# Substitutions in a minibinder against a winged helix DNA-binding protein

The target was a winged helix DNA-binding protein from *Sphingobium phenoxybenzoativorans*.

Target sequence: MDSISREGGDGDRRSKIFTDGEGSNLALVARRLLKESDLRGAFFGPASFSDPAWHILLDLFVAAAERKRVSVSSLCVAARVPSSTALRWIKHLTDAGLIGRTADHEDRRRFFIHIEPQAFADMAAYLARISGGTSPVTQEMAAPRQG

Starting minibinder: MTYEDLYDMIFEILDSGKNEEELKRLSKEFEKALEEMIKNDPEYKHVFSLHIKAAKEALEELRRKEAQ

Modelled complex:
Amino acid sequence: MDSISREGGDGDRRSKIFTDGEGSNLALVARRLLKESDLRGAFFGPASFSDPAWHILLDLFVAAAERKRVSVSSLCVAARVPSSTALRWIKHLTDAGLIGRTADHEDRRRFFIHIEPQAFADMAAYLARISGGTSPVTQEMAAPRQG
Amino acid sequence: MTYEDLYDMIFEILDSGKNEEELKRLSKEFEKALEEMIKNDPEYKHVFSLHIKAAKEALEELRRKEAQ
């Protein structure tokens, strides 16, 4: 019985880069960043800390990690700015190759916005780096040392 | 005219290099095309509601800057 497959070189089911467990953890980090941004706006005023491009990328990263589709309307709300400003940032990010659009299979009269694969990988690397100061394995093994 | 053509017209309207006359012309073309699409499929009114608002915001913004 073979329960272990080699990851390298042949597109194994246990890819070293994009496991479902890793994607879910990074989505939680992205959600925390979005919540922290909202909280900062609540304390100090939202106008001073508007970052629509960042909010758009984080929202699309979370959606991709959760296999959910994002409409243009939902993304404009997620940007937390007036519609004209949100749409201009969506176009800018599209022109930069960071996000794209996909036809709605069930409704050909609209489309969804998605984060492009390279931008997804770059966001994942960024999120992992800002959360990588704590090793889950090391932290779990270190917890009993007091006892 | 396709859904994608109409959606892309919004980005031309939002282009910061337009003057008021160009914005008015593009806004009228957008509204006319949208009305035609709504006749064929009323769901487009809801689909483009934010885009209609965005086009009006761009025109009002340009008018304020030119009045100063």

All structures and binding effects described here were computed, not measured.

## Tyr44Trp/Ala54Ser/Glu57Gln

The first candidate changed three residues in the binder's third helix. Tyr44 had packed against the target's Arg109 and Ala54 against its Ser83 and Ser84, while Glu57 hydrogen-bonded to the backbone and side chain of that same Ser84.

The variant was predicted to associate far less readily than the starting design, which remained the incumbent. It could not be placed reliably on the target. Losing the carboxylate may have weakened the hydrogen bonds, but either of the larger side chains could also have been responsible.

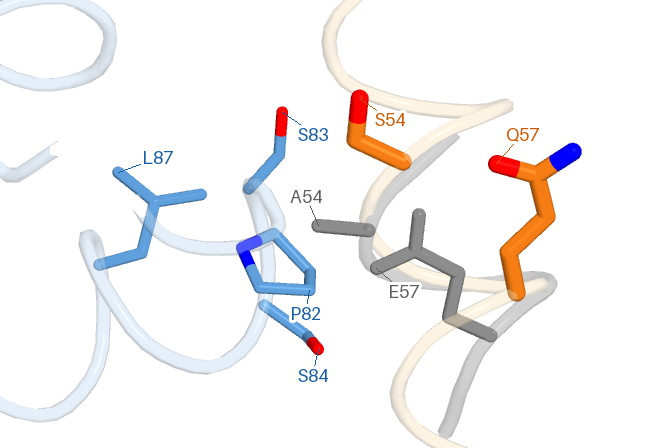
Ala54Ser and Glu57Gln overlaid on the earlier pose near Pro82, Ser83, Ser84 and Leu87, with old side chains gray, new ones orange and target residues blue. Here and below, any dashes link polar atoms that lie close in one sampled model; the discussion ignores those that don't recur across predictions.

## Ile10Val/Asp41Tyr

Ile10, in the first helix, had only grazed the target's Leu87, and Asp41, in a loop, its Arg109.

Predicted binding suffered, and the pair was dropped. The pose was uncertain. Removing an acid beside an arginine was a plausible cost, although the two substitutions were not separated.

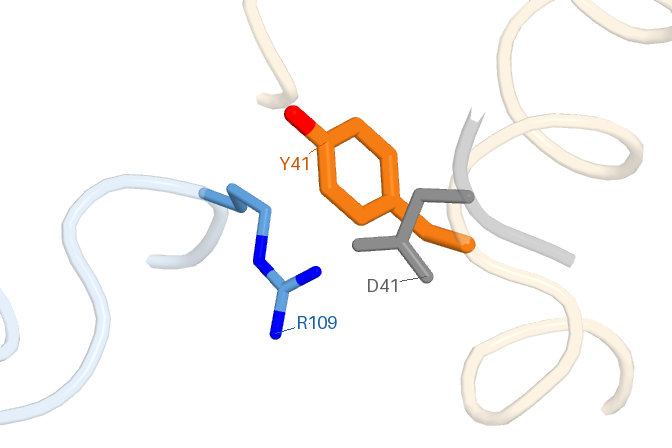
Asp41Tyr beside the target's Arg109.

## Asp8Asn/Met37Phe

Asp8, in the first helix, had formed a salt bridge with Arg101 on a target strand. Met37, in the second helix, had no steady contact with the target.

According to the model, the pair probably impaired recognition, and the incumbent stood. No dependable pose emerged. A neutral amide cannot form a salt bridge, but the phenylalanine may have contributed too.

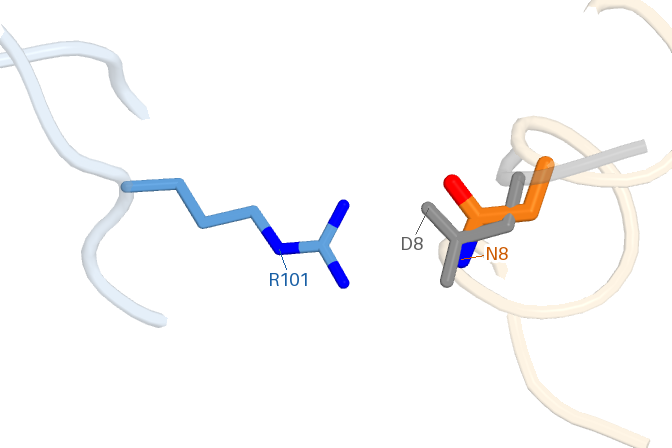
Asp8Asn overlaid on the earlier pose, with the target's Arg101.

## Phe11Leu/Asn40Lys

Phe11, in the first helix, had rested on the target's Leu87 and Lys91. Asn40, in the second, made no lasting contact.

This variant was predicted to bind more tightly and became the incumbent. Leu11 kept only the Lys91 contact, Lys40 stayed clear of the target, and the binder's Tyr7 gained packing against the target's Arg101. A smaller hydrophobic residue may have let the first helix settle better, though an indirect effect of the lysine could not be excluded.

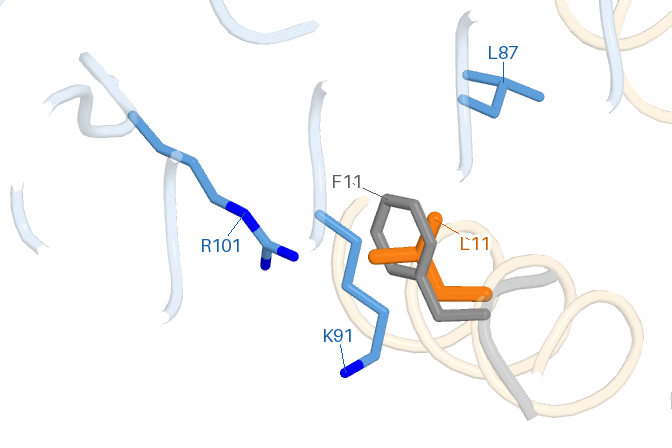
Phe11Leu with the target's Leu87, Lys91 and Arg101.

## Ala58Gln

Ala58, in the third helix, had just brushed the target's Arg88.

The computed effect on binding was detrimental, so alanine was retained. Gln58 hydrogen-bonded to Arg88 and the binder's Leu11 picked up the target's Leu87, but the binder's Glu61 lost its salt bridge to Arg88. The glutamine seemed to have displaced a charged partner with a neutral one, a poor exchange at an arginine.

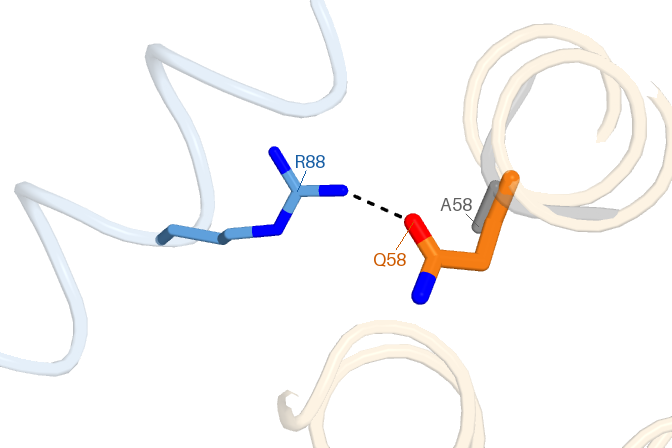
Ala58Gln beside the target's Arg88.

## Leu50Val

Leu50, in the third helix, had packed against the target's Ser73, Cys76 and Ser83.

The valine variant was expected to associate more readily, and it took over as incumbent. Val50 held on to Ser73 and Cys76 while giving up Ser83, and the binder's Glu57 gained contact with the target's Pro82. The shorter side chain probably let the helix sit more snugly against these small residues.

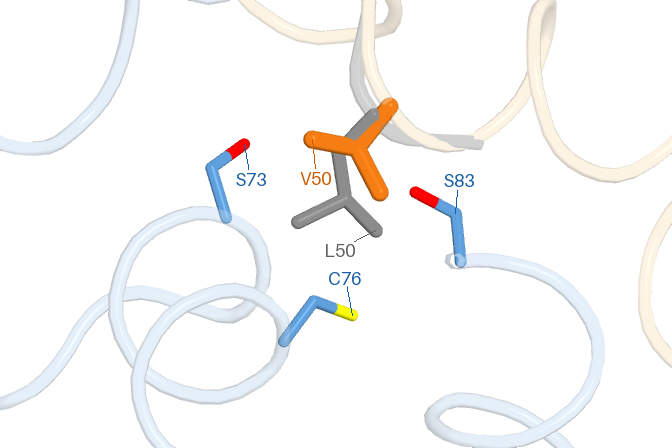
Leu50Val with the target's Ser73, Cys76 and Ser83, the old binder overlaid on the new pose.

## Asp15Glu/Met37Phe

Neither Asp15, in the loop after the first helix, nor Met37 had engaged the target consistently.

Modelled binding suffered badly, and both were left as they were. Glu15 reached the target's Lys91 and formed a salt bridge, Phe37 made no steady contact, and the binder's Glu4 lost its packing on the target's Phe111. The first helix may have shifted, gaining at one end and losing at the other.

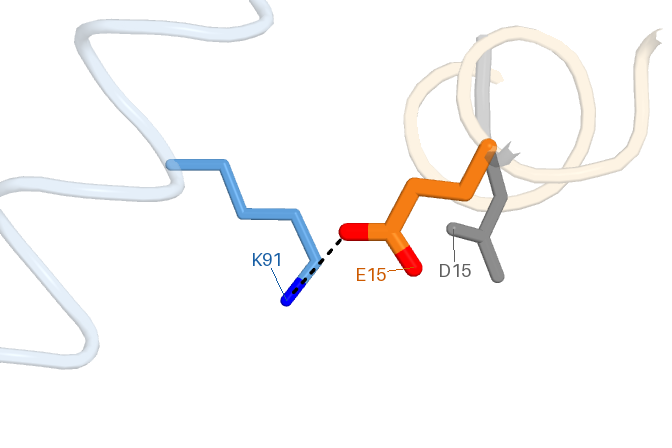
Asp15Glu beside the target's Lys91.

## Glu4Tyr/Tyr7Met/Ile10Phe

All three sites lay along the first helix. In the incumbent, Glu4 packed on the target's Phe111, Tyr7 spanned its Val72, Arg101 and Phe111, and Ile10 lightly touched its Leu87.

The prediction was that recognition would be severely impaired, and the candidate was discarded. Its position on the target was unresolved. Losing the broad ring of Tyr7, losing an acid and crowding the helix with new aromatics were all possible causes.

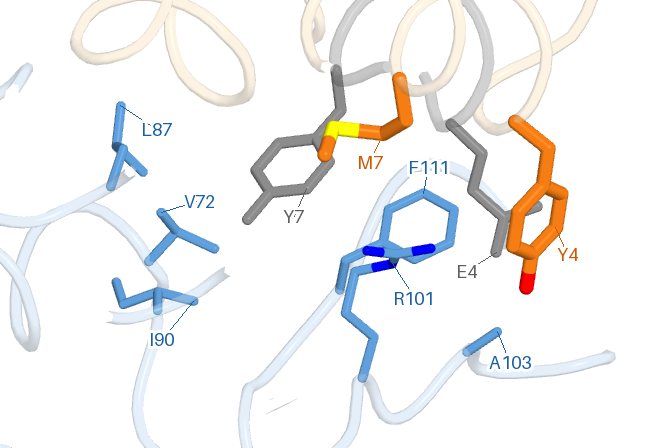
Tyr7Met and Glu4Tyr among the target's Val72, Leu87, Ile90, Arg101, Ala103 and Phe111.

## Met37Phe

Here Met37, which lay off the interface, was changed alone.

The variant was predicted to bind less tightly than the incumbent and was not kept. Phe37 did not engage the target either, so contacts offered no explanation. The substitution could, however, have accounted for some of the loss in both earlier pairs containing it.

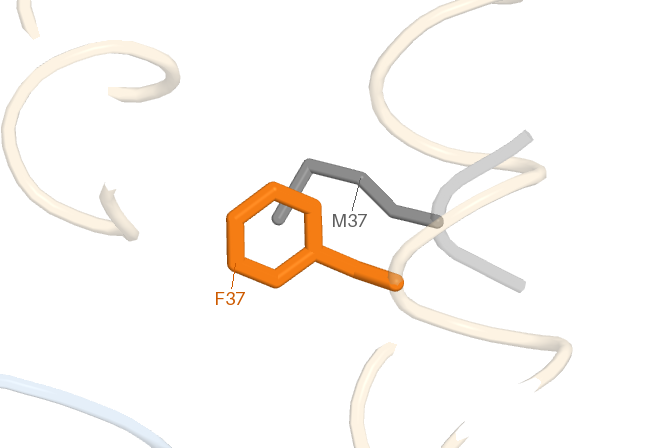
Met37Phe, with no target residue close enough to be drawn.

## Leu34Ala/Lys45Ala/Ser49Lys

Leu34 sat in the second helix, and Lys45 and Ser49 in the third. None had a stable target contact.

The computed effect was strongly detrimental, and the incumbent stayed. The replacements made no stable contacts either. Trimming a leucine might have loosened the binder's own core, but the interface did not show the cause.

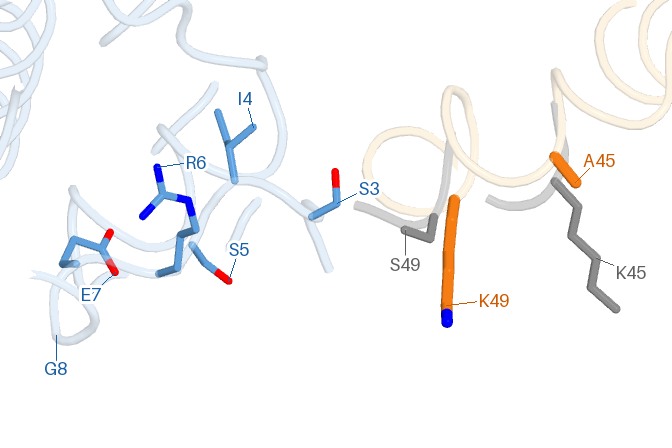
Ser49Lys and Lys45Ala, with the target's residues Ser3 through Gly8.

## Ser49Trp/Ala58Asp

In the third helix, Ser49 had been clear of the target and Ala58 at the fringe of its Arg88.

This variant was predicted to associate much less readily and was set aside. The model settled on no clear pose. Aspartate might seem to suit a neighboring arginine, but it is a poor helix former, and the bulky tryptophan could equally have been at fault.

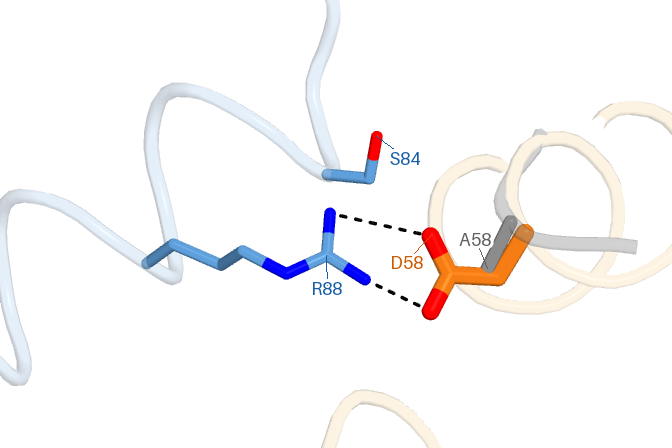
Ala58Asp near the target's Ser84 and Arg88.

## Tyr3Asn/Met37Phe/His46Glu

Tyr3, near the start of the first helix, had lain against the target's Arg109, Arg110 and Phe111. Met37 and the third helix's His46 had no regular contacts.

Predicted binding improved, and all three substitutions passed into the new incumbent. Asn3 hydrogen-bonded to the target backbone at Arg108 and Arg109 and still packed on Phe111. Glu46 just reached Arg110, and Phe37 remained out of contact. The binder's Glu43 gained a salt bridge to Arg110, and its Val47 packed against Arg110 and Phe111.

A small amide may have let this arginine-rich target loop draw closer, with the added acid complementing its charge. Since Met37Phe alone had been unfavorable, the other two were the likelier contributors, though neither was isolated.

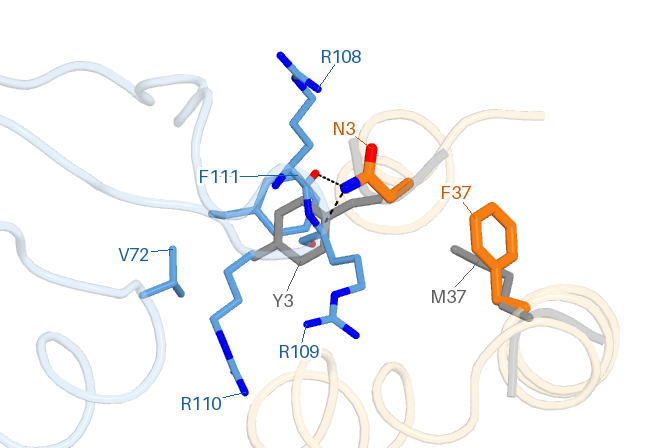
Tyr3Asn and Met37Phe with the target's Val72, Arg108, Arg109, Arg110 and Phe111.

## Lys53Leu/Ala54Val/Glu57Gln

In the third helix, Lys53 had skimmed the target's Ser83, and Ala54 had packed on its Ser83 and Ser84. Glu57 lay against the target's Pro82 and both serines, hydrogen-bonding to both serine backbones and the Ser84 side chain.

By the model's account, recognition was probably greatly impaired, and the incumbent held. No trustworthy pose was found. As in the first candidate, position 54 had grown while position 57 lost its charge, so crowding and weaker hydrogen bonding could not be told apart.

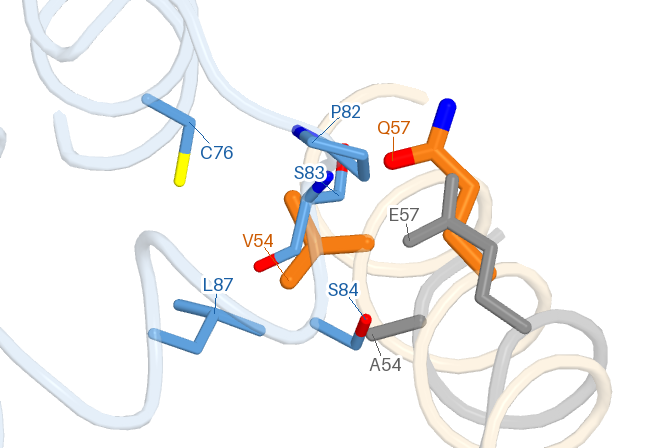
Ala54Val and Glu57Gln overlaid on the earlier pose, with the target's Cys76, Pro82, Ser83, Ser84 and Leu87.

## Ile10Ala

Ile10 had made only glancing contact with the target's Leu87.

The alanine variant was predicted to bind about as tightly as the incumbent, which was kept. Ala10 no longer reached the target, suggesting that the contact mattered little. That also made Asp41Tyr the likelier liability in the earlier Ile10Val pair.

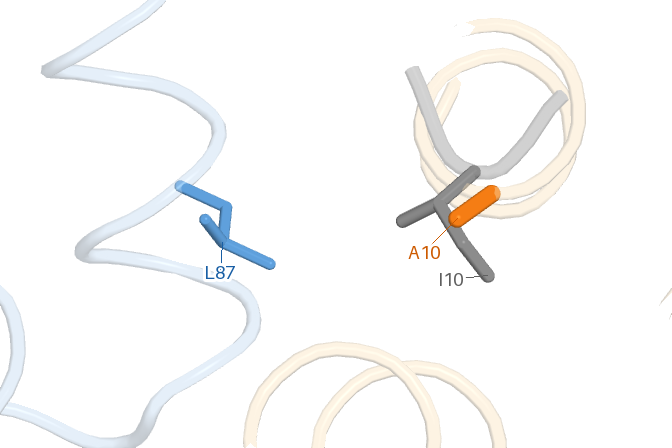
Ile10Ala beside the target's Leu87.

## Glu4Met

Glu4 had packed against the target's Phe111, and in the starting design it had formed a salt bridge with the target's Arg101.

The effect on computed binding was highly detrimental, and glutamate stayed. Met4 packed on both Arg101 and Phe111, and the binder's Asn3, Phe37 and Asp41 gained packing on the target's Arg109. However, Asn3 lost its hydrogen bond to the Arg108 backbone, and the binder's Glu43 lost both its Arg109 contact and its Arg110 salt bridge. Extra packing apparently could not repay the loss of an acid and of polar contacts on so basic a surface.

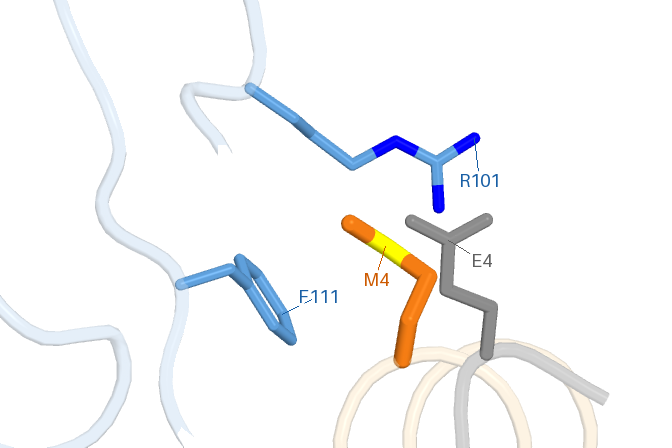
Glu4Met with the target's Arg101 and Phe111.

## Lys32Glu/Glu57Asp

Lys32, in the second helix, had no persistent target contact, whereas Glu57 made the hydrogen bonds to the target's Ser83 and Ser84.

The variant was expected to associate far less readily and was not adopted. Its pose was indeterminate. Aspartate keeps the charge but is one methylene shorter, so reach may matter here, although the charge reversal at position 32 clouded that inference.

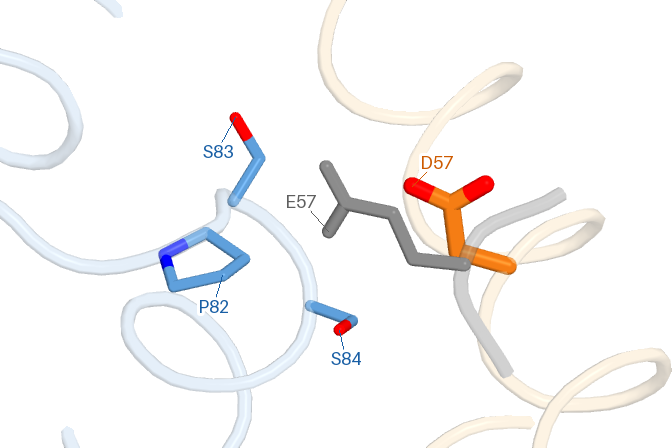
Glu57Asp with the target's Pro82, Ser83 and Ser84.

## Glu4Met/Asp15Glu

This candidate changed Glu4, which rested on the target's Phe111, together with Asp15, which had no steady partner.

Predicted binding suffered heavily, leaving the incumbent in place. Met4 again packed on the target's Arg101 and Phe111, while Glu15 only grazed its Lys91. The binder's Asn3 gained contact with Arg109, but Asn3 and Val47 both lost Phe111, and the salt bridge from the binder's Glu43 to Arg110 broke again. Glu4Met alone was probably enough to explain the loss.

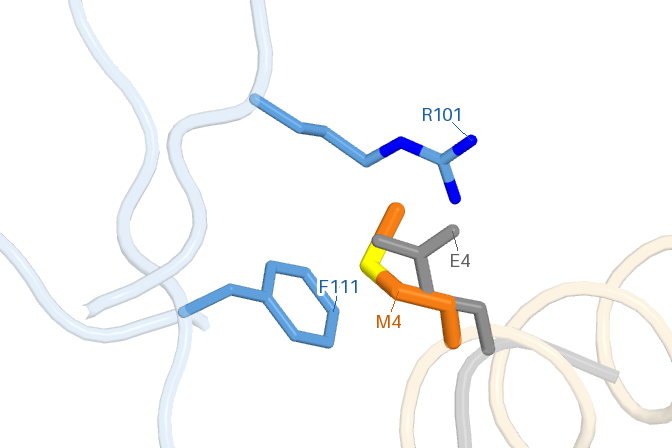
Glu4Met beside the target's Arg101 and Phe111.

## Asp15Glu

Asp15, in its loop away from any lasting target contact, was now changed alone.

In the model, the substitution probably left recognition intact, and the incumbent was retained. Glu15 formed no steady contact, so its earlier salt bridge to the target's Lys91 appeared to depend on context. The neutral result supported Glu4Met as the liability in the preceding pair.

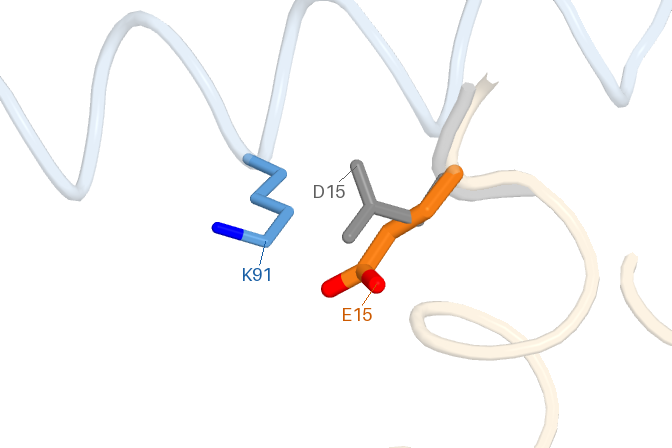
Asp15Glu near the target's Lys91.

## The resulting design

The best design carried Tyr3Asn/Phe11Leu/Met37Phe/Asn40Lys/His46Glu/Leu50Val. It was predicted to bind far better than the starting design, with a confidently modelled interface.

Final sequence: MTNEDLYDMILEILDSGKNEEELKRLSKEFEKALEEFIKKDPEYKEVFSVHIKAAKEALEELRRKEAQ

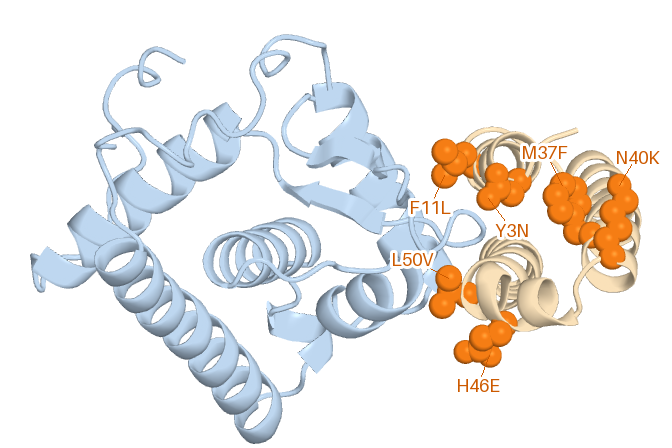
The whole final complex, with the target pale blue, the binder pale orange and side chains that differ from the start as orange spheres.

## What this target wants from a binder

The predictions favored acids facing the target's arginines: the binder's Asp8 at Arg101, Asp41 at Arg109, Glu43 at Arg110 and Glu61 at Arg88. They also favored glutamate over methionine at position 4. Short, polar Asn3 suited the backbone of the target's arginine-rich loop, and Glu57 that of its Ser83 and Ser84. Every candidate that replaced Glu57 was much worse in the model, though each carried other substitutions.

Packing was carried by an aromatic Tyr7 over the target's Val72, Arg101 and Phe111, and by the binder's Tyr44, Val47 and Phe48 around the target's Arg109 to Phe111. The binder's Leu11, Leu14 and His51 covered the target helix bearing Leu87 and Lys91. Compact side chains were favored in the third helix: valine at 50 and alanine at 54 and 58. Positions 10 and 15 tolerated alanine and glutamate, respectively.

The predictions argued against removing interface acids, adding bulk near the target's serines, or gaining a contact at the expense of an established salt bridge. They also cautioned against treating residues outside the interface as free to change.